# Substitutions in a nanobody designed against a NifU domain protein

The target was a bacterial NIF system FeS cluster assembly NifU C-terminal domain-containing protein.

Target sequence: MELNQKVKKIIDGVRPAVQADGGDVELVDVNAQTGVVTVRLHGACVGCALADITVHAGLEQRLRKSIPEITAVKVTA

Starting nanobody, numbered sequentially rather than by an antibody scheme: EVQLVESGGGLVQPGGSLRLSCAASGRTDSIEAVGWFRQAPGKGRELVASIDIETGIAYYPDSVEGRFTISRDNAKRMVYLQMNSLRAEDTAVYYCAAMSDEGGGFRFQYWGQGTQVTVSS

Modelled complex:
Amino acid sequence: MELNQKVKKIIDGVRPAVQADGGDVELVDVNAQTGVVTVRLHGACVGCALADITVHAGLEQRLRKSIPEITAVKVTA
Amino acid sequence: EVQLVESGGGLVQPGGSLRLSCAASGRTDSIEAVGWFRQAPGKGRELVASIDIETGIAYYPDSVEGRFTISRDNAKRMVYLQMNSLRAEDTAVYYCAAMSDEGGGFRFQYWGQGTQVTVSS
């Protein structure tokens, strides 16, 4: 399974929980050379403490746990 | 359900150190992650560290990276926050919180009462 597909599958699996909190997360890019995943946040988690929870305490830890090639998640506008 | 109790807060001079402890009780085997949050007067609550309980993978925002260290002792049901090189802007009430698989997602469902950290000369 391609790296992009692995990442997309994990993000899609977590979207219901993010949506229950009033937000959403969109996969923008996976850089296979650096292992950096870029996402865009929507709704209640934009520009606030919920963004750090969603991206880092939630998504980044899940991705790094499942996919050793992933090094970080960053948020784009 | 899970109960969390923080301890270790206090008054410290700039450049000083404190170690916060978070004791968990109840159904602690369902806890997936623990986070430390802080809230200064008039500001929103912000995440300052989190740790995956199974793997030990930690996250820190840039504002505390290199100064704060989160760790866990699963056998004692404890999570710690070591705070070094403290600054006045670190003054806040610090909360530990737990993310459980019972909550269905990315929510920290269980929260402690908070412990005050004051950094003042």

All structures and binding effects here were predicted by a model, and experiments might show otherwise.

## Design 1: S50Y and R107K

The binder's Ser50, in CDR2, hydrogen-bonded to target Gln61, and its Arg107, in CDR3, formed a salt bridge with target Asp21. They became tyrosine and lysine, respectively. Predicted binding was weaker, so the starting nanobody remained the current lead. The variant could not be placed reliably on the target. Either the bulky ring or lysine's shorter reach could have been responsible.

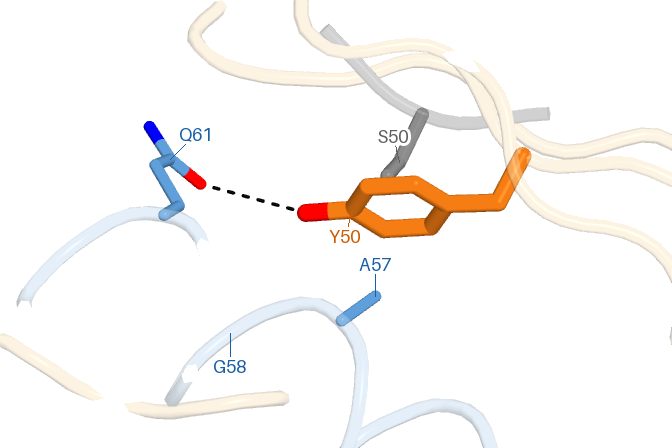
S50Y beside target Ala57, Gly58 and Gln61, with the old side chain in gray, the new one in orange and target residues in blue. Throughout, dashed lines are the polar contacts of just the one model drawn; the discussion ignores those that don't recur across predictions.

## Design 2: E54Q

Glu54 in CDR2 lay against target Lys65 and formed a salt bridge with it. With glutamine there, the design ranked lower than the current lead, and its binding geometry was uncertain. Glutamine keeps glutamate's size but drops its charge, so the ion pair was probably what mattered.

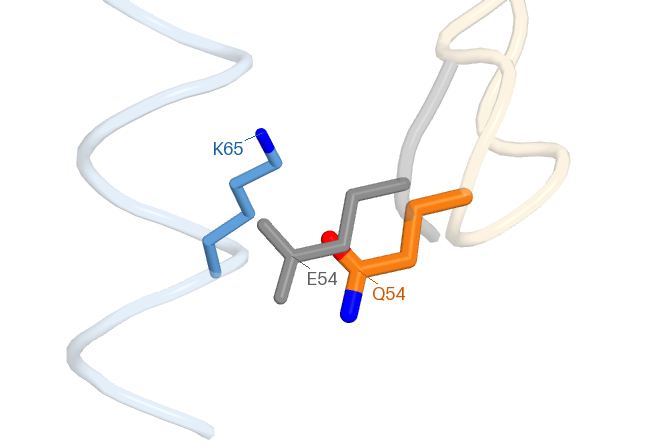
E54Q shown with target Lys65.

## Design 3: F108Y

This substitution added a hydroxyl to Phe108, a CDR3 residue resting on target Ile53 and Ala57. Predicted binding was about the same, and the change was not kept.

The nanobody shifted, bringing Tyr108 against target Ala57 and Gly58. Binder Ala33, Phe37 and Arg45 gained contacts with target Gln61, Ala57 and Leu50, respectively. Meanwhile, binder Thr55 left target Lys65, and binder Ile57 lost its links to target Gln61 and Arg64. Gains and losses may have cancelled.

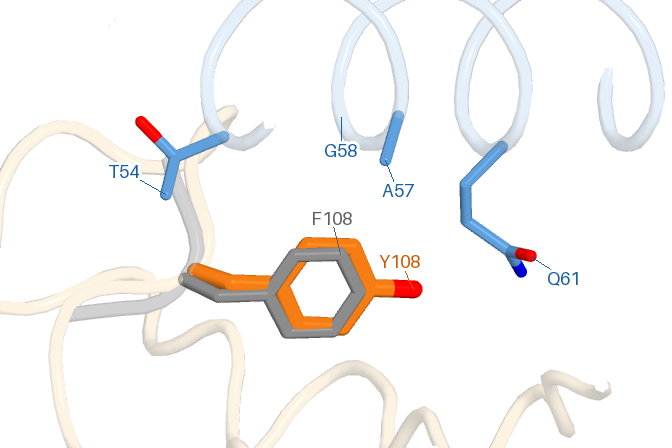
F108Y near target Thr54, Ala57, Gly58 and Gln61, with the old binder laid onto the new pose.

## Design 4: D52L and Y59R

In CDR2, leucine replaced Asp52, a salt-bridge partner of target Lys65, and arginine replaced Tyr59, which leaned on target His56. The result was expected to be a weaker binder than the current lead. No dependable arrangement of the complex emerged. Removing an acid beside target Lys65 was a plausible cost, although this design alone could not separate the two substitutions.

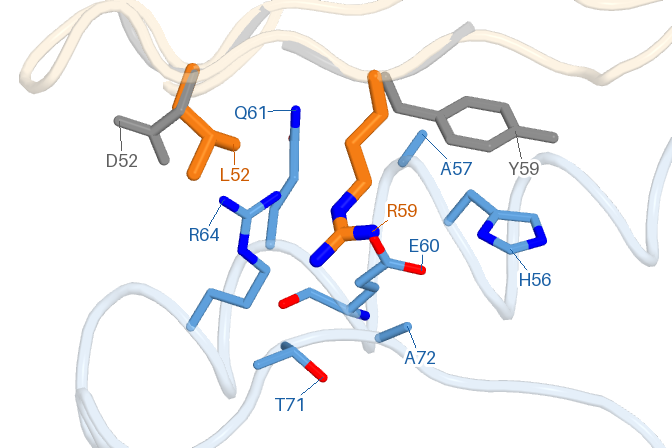
Y59R and D52L, laid onto the earlier design's pose, with target residues including His56, Glu60, Gln61 and Arg64.

## Design 5: F106N

Phe106 in CDR3 nestled among target Val14, Val18, Thr54, Gly58 and Arg62. Exchanging it for the smaller, polar asparagine left the ranking essentially unchanged, and the current lead stood.

In a shifted pose, Asn106 still touched target Val14 and hydrogen-bonded to Arg62. Binder Ala33, Arg45 and Asp52 gained packing contacts, while Thr55, Ile57 and Tyr59 lost some. The new hydrogen bond and the repositioning may have offset the missing ring.

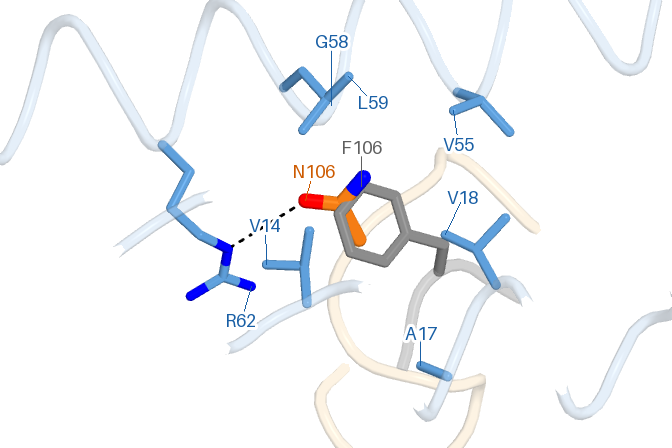
F106N among target residues including Val14, Val18, Gly58 and Arg62.

## Design 6: I51L

Ile51 in CDR2, which only grazed target Gln61, was changed to its isomer leucine. The design ranked below the current lead and had no trustworthy docked structure. So faint a contact did not explain the loss. Isoleucine's branching close to the backbone may have helped hold CDR2 in shape.

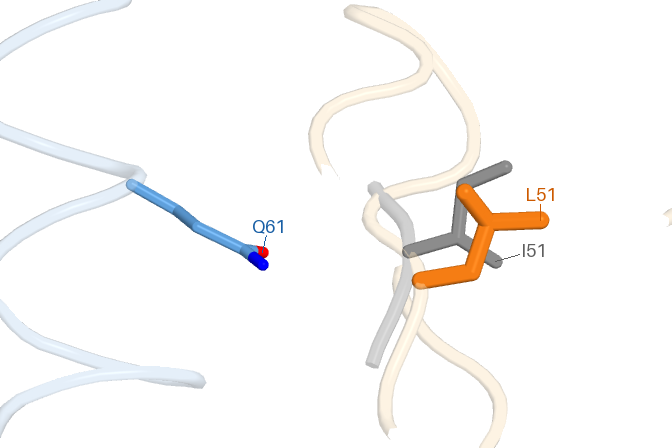
I51L shown with target Gln61.

## Design 7: M99I

Met99 in CDR3 made marginal contact with target Ala57 and Arg62. Isoleucine in its place gave weaker predicted binding than the current lead. The pose was unresolved, and the contacts offered no explanation, though a stiffer, branched side chain might have fitted poorly at the base of the loop.

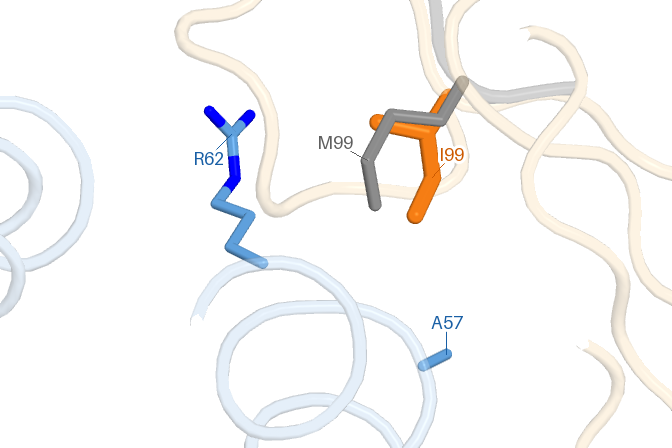
M99I shown with target Ala57 and Arg62.

## Design 8: Y59E and F108I

Two aromatic residues of the binder were replaced together. Tyr59, against target His56, became glutamate, and Phe108, against target Ile53 and Ala57, became isoleucine. This design ranked lower than the current lead, and its placement was uncertain. Losing two flat packing surfaces, or bringing an acid near target Glu60, could have hurt, but neither substitution could be blamed individually.

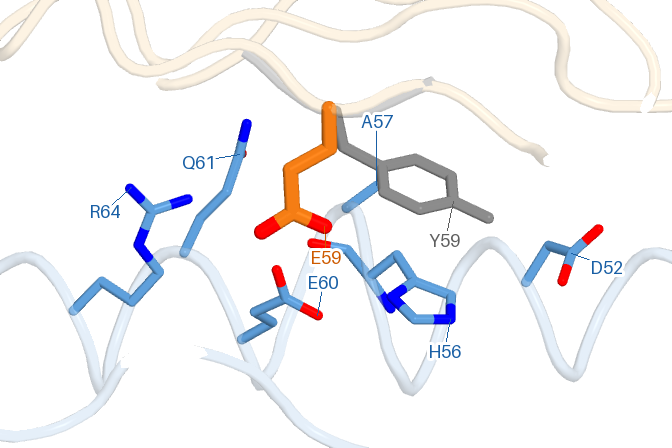
Y59E, laid onto the earlier design's pose, with target residues including His56, Glu60 and Arg64.

## Design 9: Y59R

Arginine was next introduced alone in place of binder Tyr59, the neighbour of target His56. Predicted binding stayed level with the current lead, which was retained.

The pose moved, and Arg59 lay along target Glu60 and Arg64, forming a salt bridge with the first while approaching the like charge of the second. Binder Ala33 and Asp52 gained contacts as Thr55 and Ile57 lost some. These effects probably balanced. Because arginine was tolerated alone, the loss in design 4 pointed to D52L, by itself or in combination.

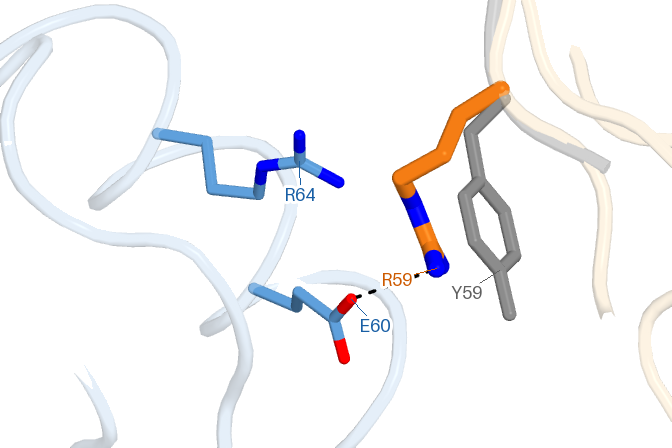
Y59R with target Glu60 and Arg64, the old binder laid onto the new pose.

## Design 10: S50Y

Binder Ser50, the hydrogen-bond partner of target Gln61, became tyrosine with no accompanying change. The variant was expected to be a weaker binder than the current lead, and no well-defined complex was obtained. The ring was probably too large for the space against the target helix. S50Y could therefore account for design 1, leaving the effect of R107K unknown.

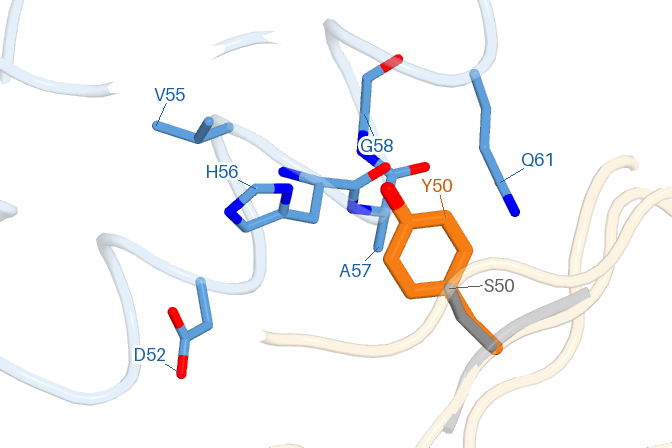
S50Y, laid onto the earlier design's pose, with target residues including His56, Ala57, Gly58 and Gln61.

## Design 11: S50T and F108M

Threonine replaced binder Ser50, which bonded to target Gln61, and methionine replaced binder Phe108, which covered target Ile53 and Ala57. The design ranked about equal to the current lead and was not carried forward.

Thr50 merely brushed target Ala57 and Gln61, without the hydrogen bond, while Met108 kept contact with target Ile53. Unless the two substitutions compensated for each other, small size mattered more than that bond at position 50.

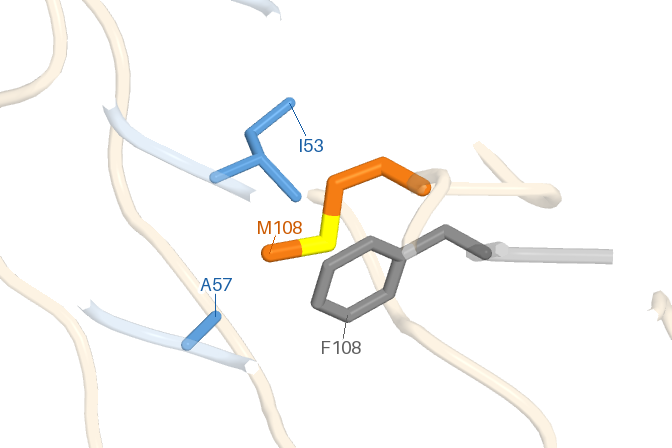
F108M shown with target Ile53 and Ala57.

## Design 12: Y59W

Tyr59 in CDR2, resting against target His56, was enlarged to tryptophan. Predicted binding was stronger, and this design became the current lead.

Trp59 kept the packing against target His56 and added a hydrogen bond to it, while the backbone of binder Ala58 gained a hydrogen bond to target Arg64. An indole combines a broad face with an NH donor, which likely suited this partly polar stretch of helix.

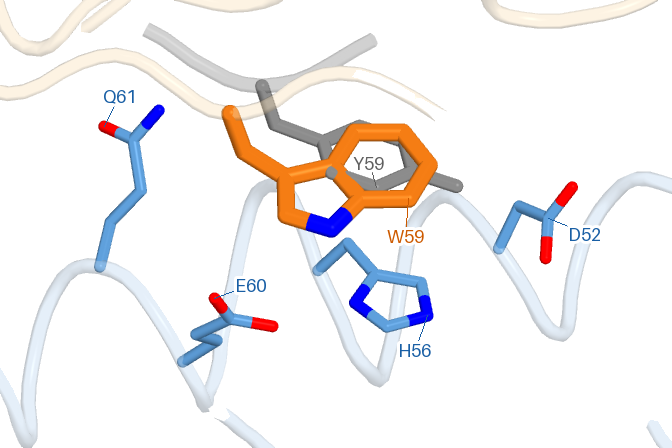
Y59W shown with target Asp52, His56, Glu60 and Gln61.

## Design 13: A33I

Ala33 in CDR1 had no consistent contact with the target. With isoleucine there, the design ranked higher and took over as the current lead, now carrying A33I and Y59W. Ile33 reached target Gln61. The larger aliphatic group probably filled a gap that alanine's methyl had left beside the glutamine side chain.

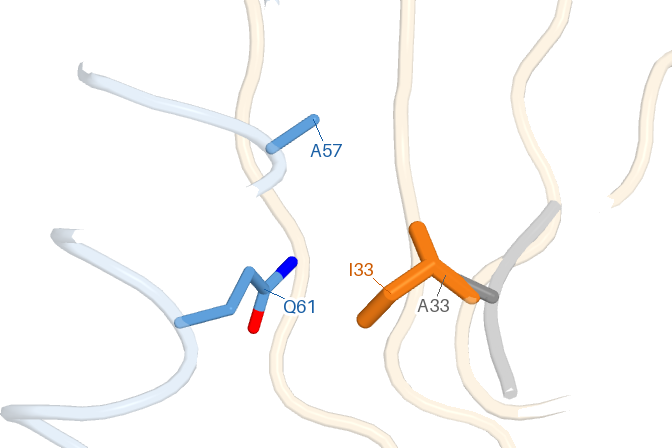
A33I shown with target Ala57 and Gln61.

## Design 14: S50Q

Binder Ser50, still hydrogen-bonded to target Gln61, was lengthened to glutamine. Relative to the current lead, predicted binding was weaker.

Gln50 nevertheless bonded to target Gln61 and pressed against both it and Ala57, and binder Trp59 gained a hydrogen bond to target Glu60. These contacts did not explain the decline. Crowding would fit the whole series, since threonine had been tolerated here and tyrosine had not.

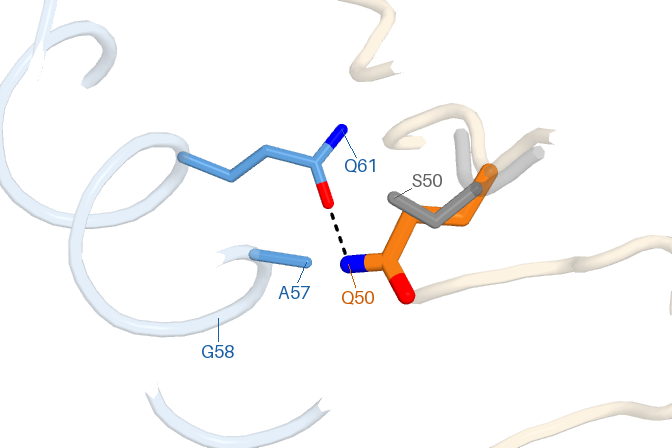
S50Q shown with target Ala57, Gly58 and Gln61.

## Design 15: T55D

Thr55 in CDR2, which lay against target Lys65, became aspartate. The design ranked far lower than the current lead.

Asp55 still touched the lysine but formed no salt bridge, so the contacts did not account for so large a drop. Binder Asp52 and Glu54 already supplied negative charge here. A third acid may have repelled them, or shed bound water without gaining a partner.

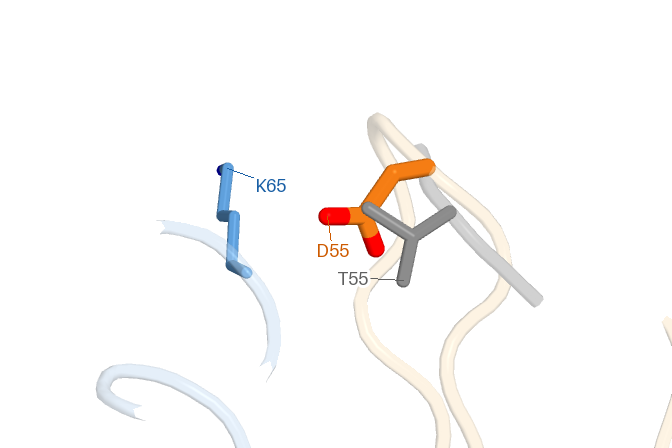
T55D shown with target Lys65.

## Design 16: W59Y

Binder Trp59, which both lay against target His56 and hydrogen-bonded to it, was returned to tyrosine while Ile33 stayed. The revertant was expected to be a weaker binder, so the current lead kept tryptophan. Tyr59 retained the packing but lacked the hydrogen bond, suggesting that the indole's advantage persisted alongside Ile33.

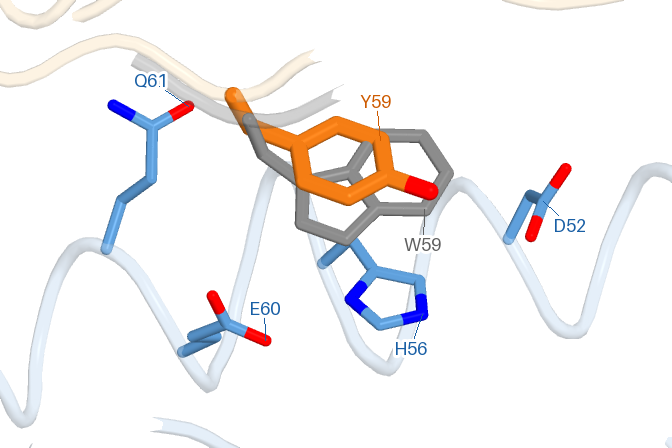
W59Y shown with target Asp52, His56, Glu60 and Gln61.

## Design 17: F108Y

Phe108 in CDR3, in contact with target Ile53 and Ala57, was again changed to tyrosine, now in a binder containing Ile33 and Trp59. The design ranked higher and became the current lead.

Tyr108 settled against target Thr54, framework Leu47 of the binder met target Ile53, and binder Trp59 gained a hydrogen bond to target Glu60. The same substitution had been neutral in design 3, where the pose shifted and CDR2 lost contacts. Ile33 and Trp59 may have steadied the interface enough to accommodate the hydroxyl without that cost.

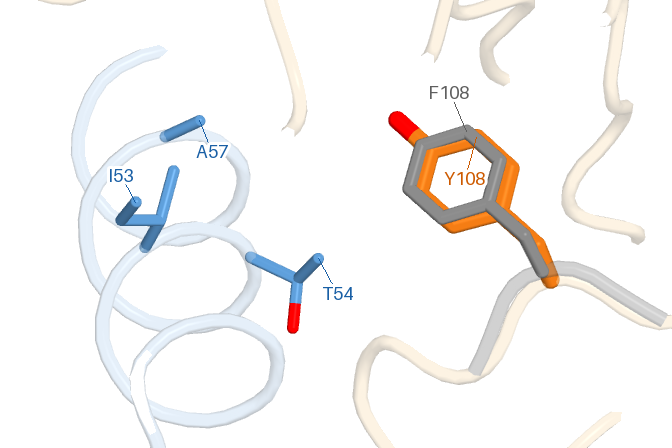
F108Y shown with target Ile53, Thr54 and Ala57.

## Design 18: T55S and D101K

Thr55 in CDR2, adjoining target Lys65, was trimmed to serine, and Asp101 in CDR3, which had no lasting target contact, became lysine. Predicted binding was stronger than for the current lead, and both substitutions were kept.

Ser55 maintained the contact with target Lys65, and binder Asp52 now also rested against that lysine. Lys101 found no steady partner on the target. Serine may have let CDR2 close more snugly, or the charge reversal may have acted through loop shape or longer-range electrostatics. Neither substitution was tested alone.

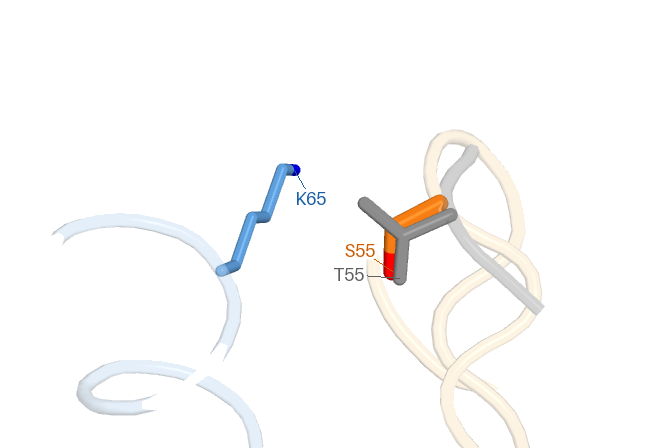
T55S shown with target Lys65.

## The final design: A33I, T55S, Y59W, D101K and F108Y

Design 18 was the best overall. It ranked far higher than the starting nanobody, and its interface was predicted with confidence.

Final sequence: EVQLVESGGGLVQPGGSLRLSCAASGRTDSIEIVGWFRQAPGKGRELVASIDIESGIAWYPDSVEGRFTISRDNAKRMVYLQMNSLRAEDTAVYYCAAMSKEGGGFRYQYWGQGTQVTVSS

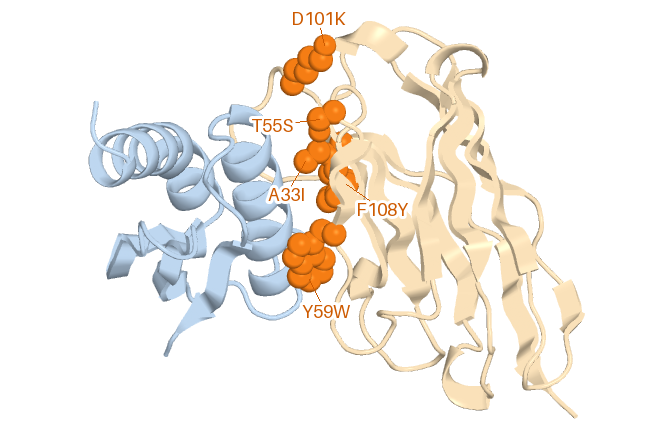
The whole final complex, with the target in pale blue, the binder in pale orange and the side chains that differ from the start as orange spheres.

## What the predictions favored

The modelled interface centred on the target helix running from Ile53 to Lys65. At target Lys65, the predictions favored two binder acids, Asp52 and Glu54, with a small neutral residue at position 55. Around target Gln61, they favored a small residue at binder position 50 and the aliphatic bulk of isoleucine at 33, while binder Ile57 supplied packing and a backbone hydrogen bond. Tryptophan was the best residue tried at binder position 59, where it finally spanned target Ile53, His56, Ala57, Glu60 and Gln61.

Target Arg62 was held by a salt bridge from binder Glu32 and by the backbone of binder Gly104 and Gly105. In CDR3, Phe106 occupied a largely hydrophobic patch including target Val14, Val18, Val55 and Leu59, although asparagine had been tolerated in the starting nanobody. Tyrosine at binder position 108 was preferred only once Ile33 and Trp59 were present.

The predictions argued against large side chains at binder position 50, against removing either acid that paired with target Lys65, and most strongly against adding aspartate at binder position 55. They also favored keeping the binder's Ile51 and Met99, where even conservative substitutions ranked lower despite minimal contact with the target.